# Designing a binder against MarR

The target is the multiple antibiotic resistance protein MarR from a Burkholderiaceae bacterium.

Target sequence: MTRHYDAYVAPTGLKNTQYSLLSHVVLLGPIKPSALAARMRLDASTLTRNLQPLVAQGWLTQGPGDDARSRLIEATEAGRAKRTEGQRAWKQAQLALNARLGSDRVAALHALIDDCMAQLDAADDDQGEVR

Starting binder, the first working design: SDDEKQLKVVMKIVERVLKEGDKEAIELIPEYVLEDFGENGIPLDEELLKKATKLIIKLIKYFERKSQ

Here is the predicted structure of the unmutated complex.
Amino acid sequence: MTRHYDAYVAPTGLKNTQYSLLSHVVLLGPIKPSALAARMRLDASTLTRNLQPLVAQGWLTQGPGDDARSRLIEATEAGRAKRTEGQRAWKQAQLALNARLGSDRVAALHALIDDCMAQLDAADDDQGEVR
Amino acid sequence: SDDEKQLKVVMKIVERVLKEGDKEAIELIPEYVLEDFGENGIPLDEELLKKATKLIIKLIKYFERKSQ
């Protein structure tokens, strides 16, 4: 078993866990810490530790308030840009892995699923084509 | 085998998406793959998994309509 997760997003300066946390906030934020922890299946102390470096880098913010439990977590413009950078790095790693695993079989699976989706969509259109 | 481990990871991710039940869970599938890759070291085609999950959701809704 190889620990290559840092290699996939490391050029961005992000660990895989940091990228995932940043992405959750970009997609779900503004969000309360308790809701974010539940969504990511993290306990509160783990989330607090994982948030600190992203806030320190200026990628996330926590809103005003004396009670950390009620302060909303939100991605900054820099954080959204950093997430995009991480998405690109991960996609390049995925393409390299797919090339090694045999792209013809992967393409065939994509085509089969697309066909299944089209068949189900046609069935829905028959019901929804009450003009 | 690696195929069995991949299937278990795929099932885990699909179940997580179905439990959350919103569109953001589907869009977070690449992040779920990264989390499991770091934990289990198994690469998955994230776009194929996203498509497969969407298909499963459509099938569930289709059969729920037929089941009254």

Every structure and every binding effect described here is computed; none has been measured.

## Helix 2, facing target residues 19 to 39

True or false: compared with the working design, E24L changes predicted binding to the target very little? Glu24 sits in the binder's helix 2, where it lies against the target's Leu28.

Result: False; binding is predicted to deteriorate. The replacement is dropped. The model gives no trustworthy placement for the variant, so its new contacts cannot be read. The old contact does not explain the loss either, since leucine could also lie against a leucine.

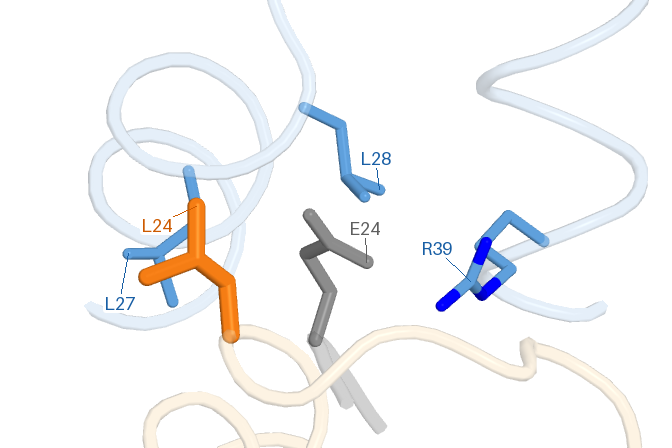
E24L laid onto the earlier design's pose, with the target's Leu27, Leu28 and Arg39; the old side chain is gray, the new one orange and the target's residues blue. Each close-up shows one of several predicted models, with close polar atoms joined by dashes; the text counts only contacts that most of the models share.

Is predicted binding to the target enhanced when K12S and Y32R are made together? The binder's Lys12, in helix 1, has no lasting contact with the target. Its Tyr32, in helix 2, only grazes the target's His24 and Arg39.

Result: No, it is predicted to be diminished, and the working design stays as it was. Again the modelled pose is too uncertain to interpret. With two replacements made at once, neither can be singled out.

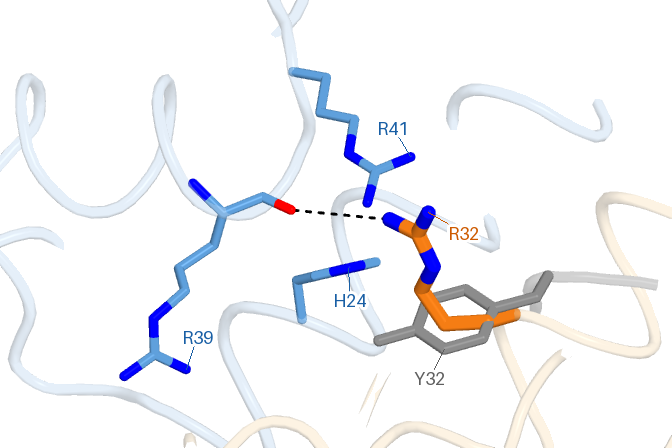
Y32R, with the target's His24, Arg39 and Arg41.

Is A25E expected to be affinity-enhancing or affinity-reducing? Ala25, in the binder's helix 2, has only a light touch on the target's Arg39.

Result: Expected to be reducing, so alanine stays. Opposite charges attract, and a glutamate near an arginine might look promising, yet no reliable pose emerges. One inference is that this spot has little room for a side chain larger than alanine.

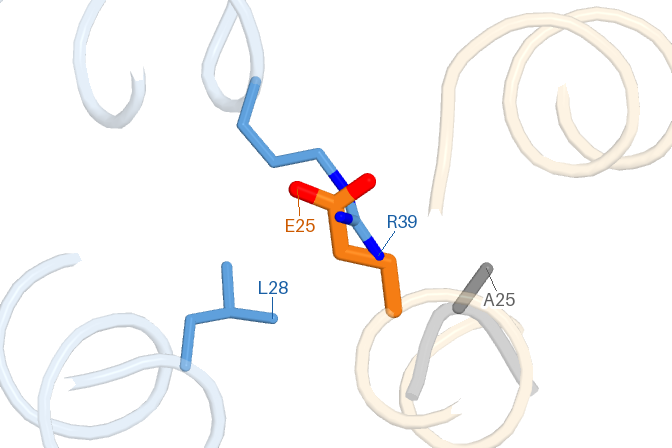
A25E laid onto the earlier design's pose, with the target's Leu28 and Arg39.

What does E31L do to the binder's predicted affinity for the target? Glu31, in helix 2, is busy: it hydrogen-bonds to the target's Tyr19 and Ser23, rests against Tyr19, Ser20 and Ser23, and forms a salt bridge with Arg83.

Result: It is predicted to raise it, and Leu31 joins the working design. The new side chain packs against the target's Ser23, His24 and Leu27. Elsewhere, the binder's Asp2 gains a salt bridge with the target's Arg105, while Asp3 and Gln6 gain contacts with Leu112 and Leu109. A likely reason is that nonpolar leucine suits a surface that includes Leu27, enough to outweigh the lost polar contacts.

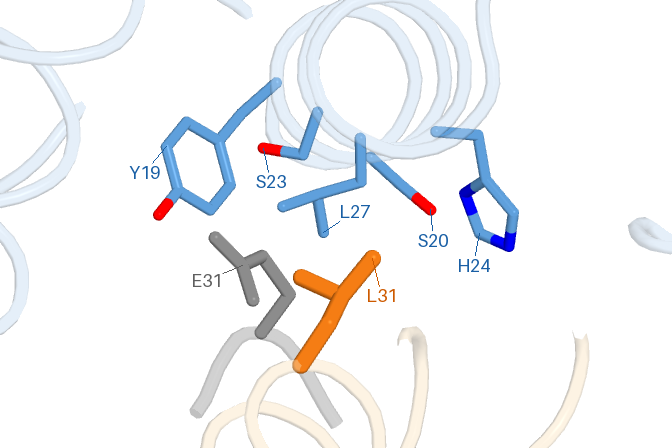
E31L, the old binder laid onto the new pose, with the target's Tyr19, Ser20, Ser23, His24 and Leu27.

## The loop before helix 3, and helix 3 itself

True or false: compared with the working design, L44Y changes predicted binding very little? Leu44 lies in the binder's loop between helices 2 and 3. Its side chain packs against the target's Gln94, and its backbone hydrogen-bonds to Asn98.

Result: False; binding is predicted to deteriorate by a wide margin. Leu44 is kept. No dependable pose remains to show what Tyr44 touches. Perhaps the bulkier tyrosine does not fit where leucine did.

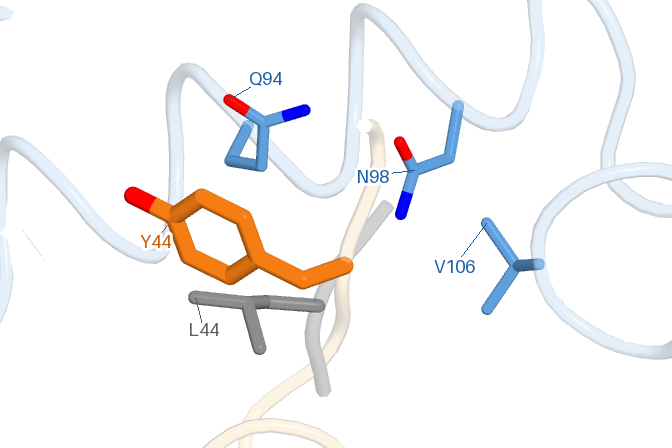
L44Y, with the target's Gln94, Asn98 and Val106.

Is predicted binding enhanced by the variant carrying Y32S, E46V and K51R? The binder's Tyr32 still only brushes the target's His24 and Arg39. In helix 3, Glu46 forms a salt bridge with the target's Lys91, while Lys51 hydrogen-bonds to His110, packs on His110 and Ile113, and pairs with Asp114.

Result: No, it is predicted to be greatly diminished, and all three replacements are dropped. The pose is unreliable, and the blame cannot be divided. Still, valine has no charge to offer Lys91, whereas arginine keeps the positive charge of Lys51, so E46V is a reasonable suspect.

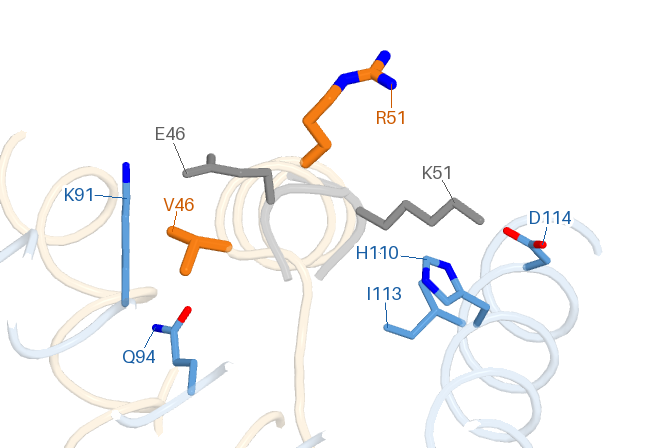
K51R and E46V laid onto the earlier design's pose, with the target's Lys91, Gln94, His110, Ile113 and Asp114.

## Helix 1, helix 2 and the ends of the charged surface

Is the pair V10I and E24A expected to be affinity-enhancing or affinity-reducing? Val10, in the binder's helix 1, makes no steady contact with the target. Glu24, in helix 2, now forms a salt bridge with the target's Arg39.

Result: Expected to be enhancing, so Ile10 and Ala24 are carried forward. Ile10 still makes no steady contact, and Ala24 only skims the target's Leu28 and Arg39. The binder's Lys54 gains packing on Met117. These contacts do not explain the gain, because a salt bridge has gone; the binder's Asp22, though, still pairs with Arg39.

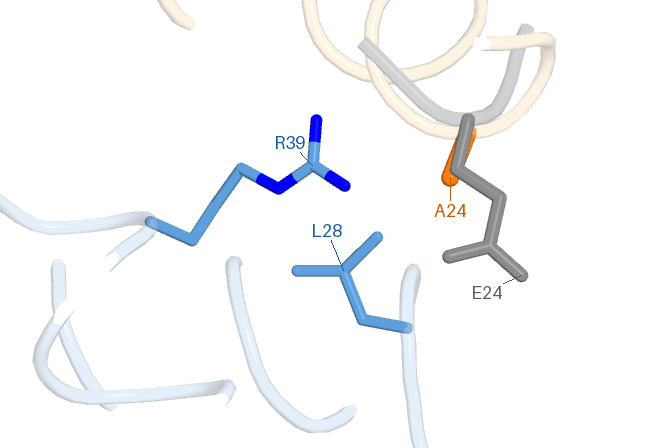
E24A, with the target's Leu28 and Arg39.

What do D22T and K58D together do to the binder's predicted affinity? Asp22, in the loop between helices 1 and 2, forms a salt bridge with the target's Arg39. Lys58, in helix 3, packs on Met117 and Leu120 and pairs with Asp121.

Result: They are predicted to lower it severely, and neither is kept. The new contacts cannot be read with confidence. Charge offers a plausible reason: threonine cannot pair with Arg39, and an aspartate at 58 would face Asp121 with a like charge. The round does not separate the two.

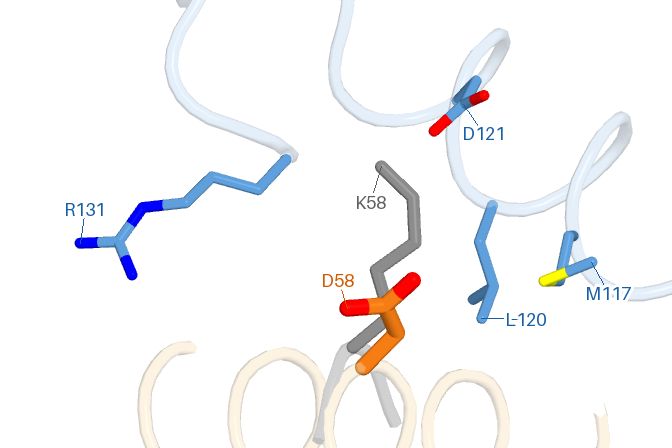
K58D, with the target's Met117, Leu120, Asp121 and Arg131.

## Helix 2, near Tyr5 and Arg39

True or false: compared with the working design, G38A changes predicted binding very little? Gly38, in the binder's helix 2, comes only lightly into contact with the target's Met1, Tyr5 and Gln94.

Result: False; binding is predicted to improve, and Ala38 enters the working design. It now packs on the target's Tyr5 and Trp90, although Lys54 loses its packing on Met117. The likely reason is that alanine's small nonpolar side chain gives the two aromatic residues something to rest against.

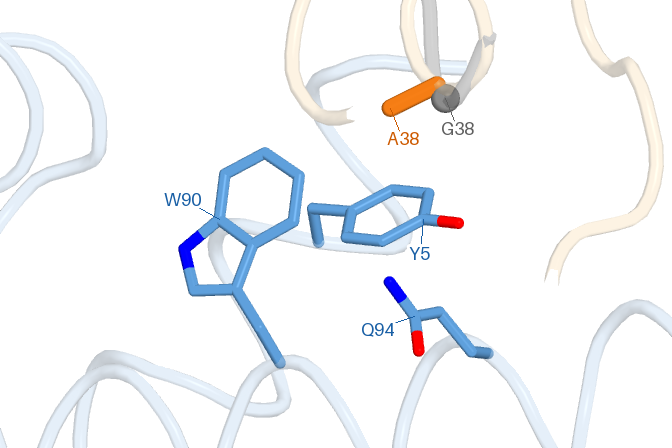
G38A, with the target's Tyr5, Trp90 and Gln94.

Is predicted binding enhanced by the A25L variant? Ala25 of the binder still touches the target's Arg39 only lightly.

Result: No, it is predicted to be much diminished, and Ala25 stays. Leu25 does pack on Arg39, as does the binder's Asp22, while Leu28 loses its packing there. More contact at the replaced position has not helped. As with glutamate here, the side chain may simply be too large.

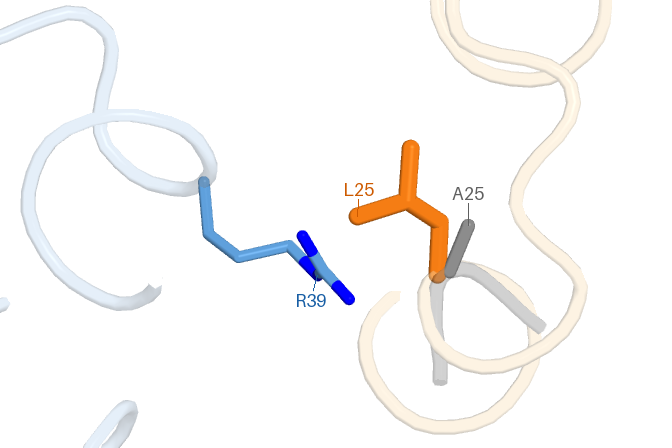
A25L, with the target's Arg39.

## Helix 3 and the charges it faces

Is E46L expected to be affinity-enhancing or affinity-reducing? In the binder's helix 3, Glu46 packs on the target's Lys91 and forms a salt bridge with it.

Result: Expected to be strongly reducing, so glutamate remains. Leu46 makes no steady contact with the target. The probable reason is the lost charge pairing, which an uncharged leucine cannot replace.

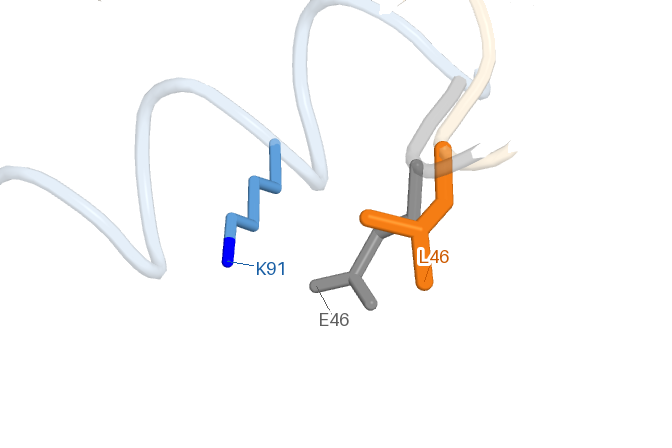
E46L, with the target's Lys91.

What do D3H, Y32R and K58R, made together, do to the binder's predicted affinity? Asp3, in helix 1, packs on the target's Leu112. Tyr32, in helix 2, barely reaches His24 and Arg39. Lys58, in helix 3, packs on Met117 and pairs with Asp121.

Result: They are predicted to raise it, and all three are carried forward. His3 keeps the contact with Leu112. Arg32 hydrogen-bonds to the target's His24 and to the backbone of Arg39. Arg58 packs on Met117 and Leu120 and forms salt bridges with both Asp121 and Asp124. The binder's Leu28 loses its packing on His24. The added polar and charged contacts may account for the gain, but the three shares are unknown.

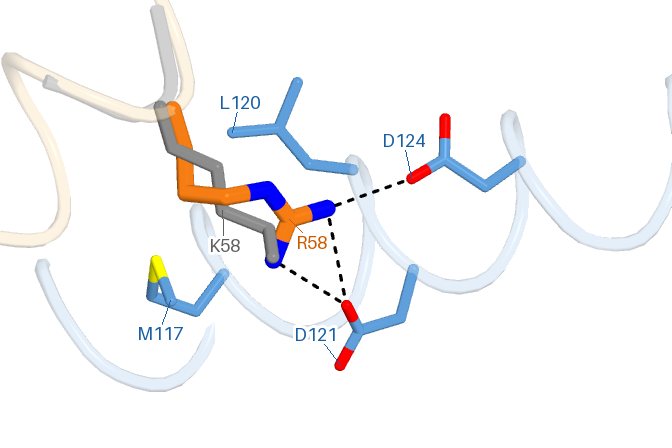
K58R, with the target's Met117, Leu120, Asp121 and Asp124.

True or false: compared with the working design, L34K and E47L together change predicted binding very little? Leu34, in the binder's helix 2, packs on the target's Trp90. Glu47, in helix 3, packs on His110.

Result: False; binding is predicted to improve, and both replacements are kept. Lys34 makes only slight contact with the target's Tyr19, Gln87, Trp90 and Gln94, while Leu47 still packs on His110. Nothing in these contacts clearly explains the gain or shows which replacement brings it.

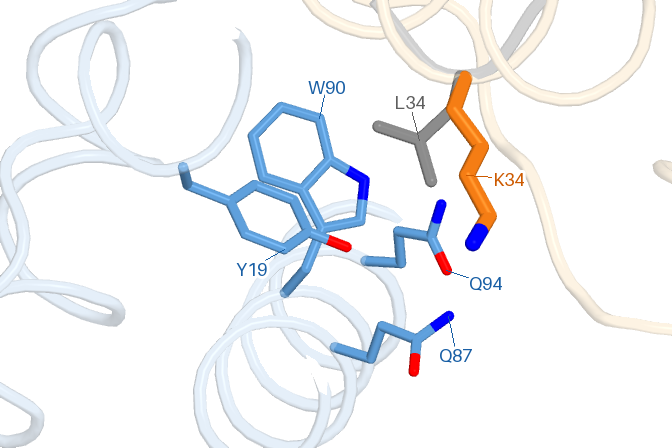
L34K, with the target's Tyr19, Gln87, Trp90 and Gln94.

## Leu48 and the far end of helix 3

Is predicted binding enhanced by the L48Q variant? Leu48, in the binder's helix 3, packs on the target's Leu109 and His110.

Result: No, it is predicted to be sharply diminished, and Leu48 stays. Gln48 keeps both contacts and adds a hydrogen bond to the backbone of the target's Val106. Elsewhere, the binder's Pro43 loses packing on Leu109 and Lys51 loses packing on His110. Perhaps a polar side chain suits nonpolar Leu109 poorly, and one hydrogen bond does not compensate.

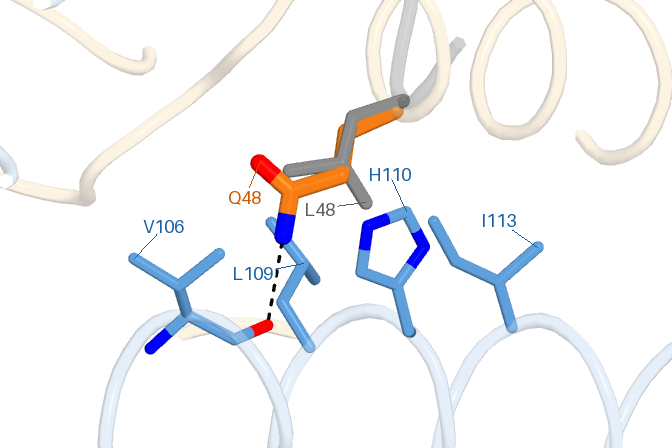
L48Q, with the target's Val106, Leu109, His110 and Ile113.

Is the set A24E, A38T and L48N expected to be affinity-enhancing or affinity-reducing? In helix 2 of the binder, Ala24 grazes the target's Leu28 and Arg39, and Ala38 packs on Tyr5 and Trp90. In helix 3, Leu48 packs on Leu109 and His110.

Result: Expected to be strongly reducing; the working design is unchanged. Glu24 packs on Leu28 and regains a salt bridge with Arg39, Thr38 keeps Tyr5 but loses Trp90, and Asn48 holds both of its contacts. Asparagine, like glutamine, is polar where leucine is not, which may contribute, though the round cannot isolate it.

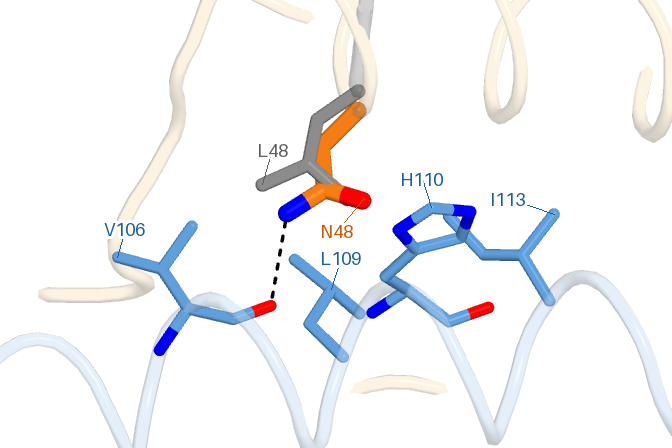
L48N, with the target's Val106, Leu109, His110 and Ile113.

What do E35K, E39D and R65I together do to the binder's predicted affinity? Glu35, in helix 2, hydrogen-bonds to the target's Ser20, and Glu39, in the same helix, just touches Met1. Arg65, late in helix 3, forms salt bridges with Asp124 and Glu129.

Result: They are predicted to lower it greatly, and none is kept. Lys35 and Ile65 make no steady contact, and Asp39 touches Met1 as lightly as before. The binder's Arg32 also loses its hydrogen bonds to His24 and the Arg39 backbone. Uncharged isoleucine cannot pair with the two acids, a likely part of the loss, but the three effects remain entangled.

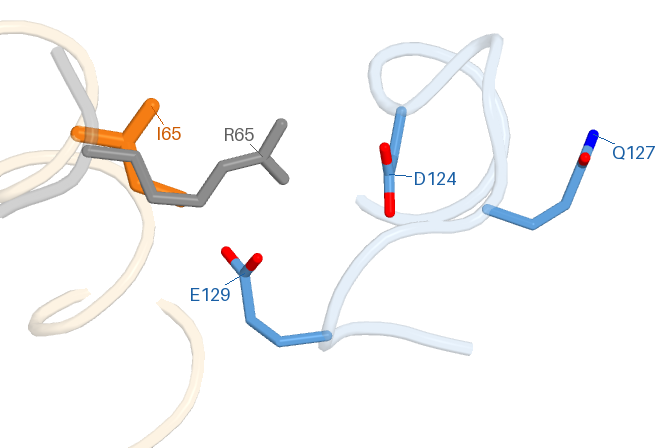
R65I, with the target's Asp124, Gln127 and Glu129.

## The final design

The best design is the one left after L34K and E47L, and it is predicted to bind far better than the start.

Final binder: SDHEKQLKVIMKIVERVLKEGDKAAIELIPLRVKEDFAENGIPLDELLLKKATKLIIRLIKYFERKSQ

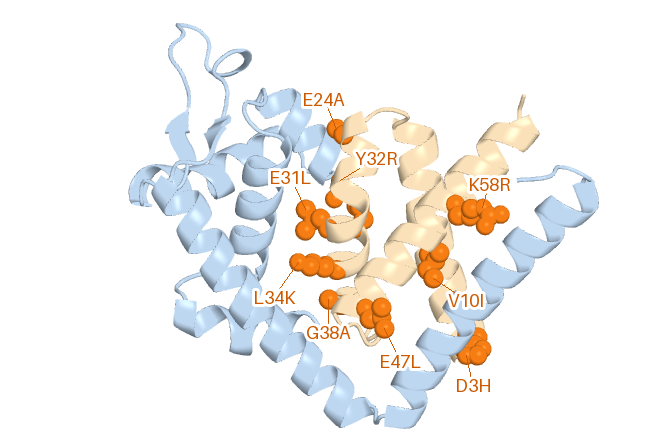
The whole final complex, with the target pale blue, the binder pale orange and the side chains that differ from the start shown as orange spheres.

## What this target wants from a binder

The predictions favor a binder that matches charge with charge along helix 3. Glu46 should stay acidic to meet the target's Lys91: leucine alone is predicted to be very costly there, and valine appears in a failing set. Position 58 favors a positive side chain facing Asp121 and Asp124, with arginine in a winning set and aspartate in a losing one. Arg65 has a similar role beside Asp124 and Glu129, and Asp22 pairs with Arg39, though both were tested only in company.

Between these charges, nonpolar side chains are favored. Leu48 belongs against Leu109 and His110, and polar replacements there are best avoided. Leu31 suits the surface around Leu27, and Leu44 should not become tyrosine.

Size matters on helix 2. Position 25 favors alanine over glutamate or leucine, and position 38 favors alanine over glycine. Alanine at 24 sits in a winning pair, but its own share is unproven. Arg32 is less settled still, having appeared in both a losing and a winning combination.

The broader lesson is that an extra contact is not the same as better predicted binding: L48Q and A25L both gain contacts, and both are predicted to bind far worse.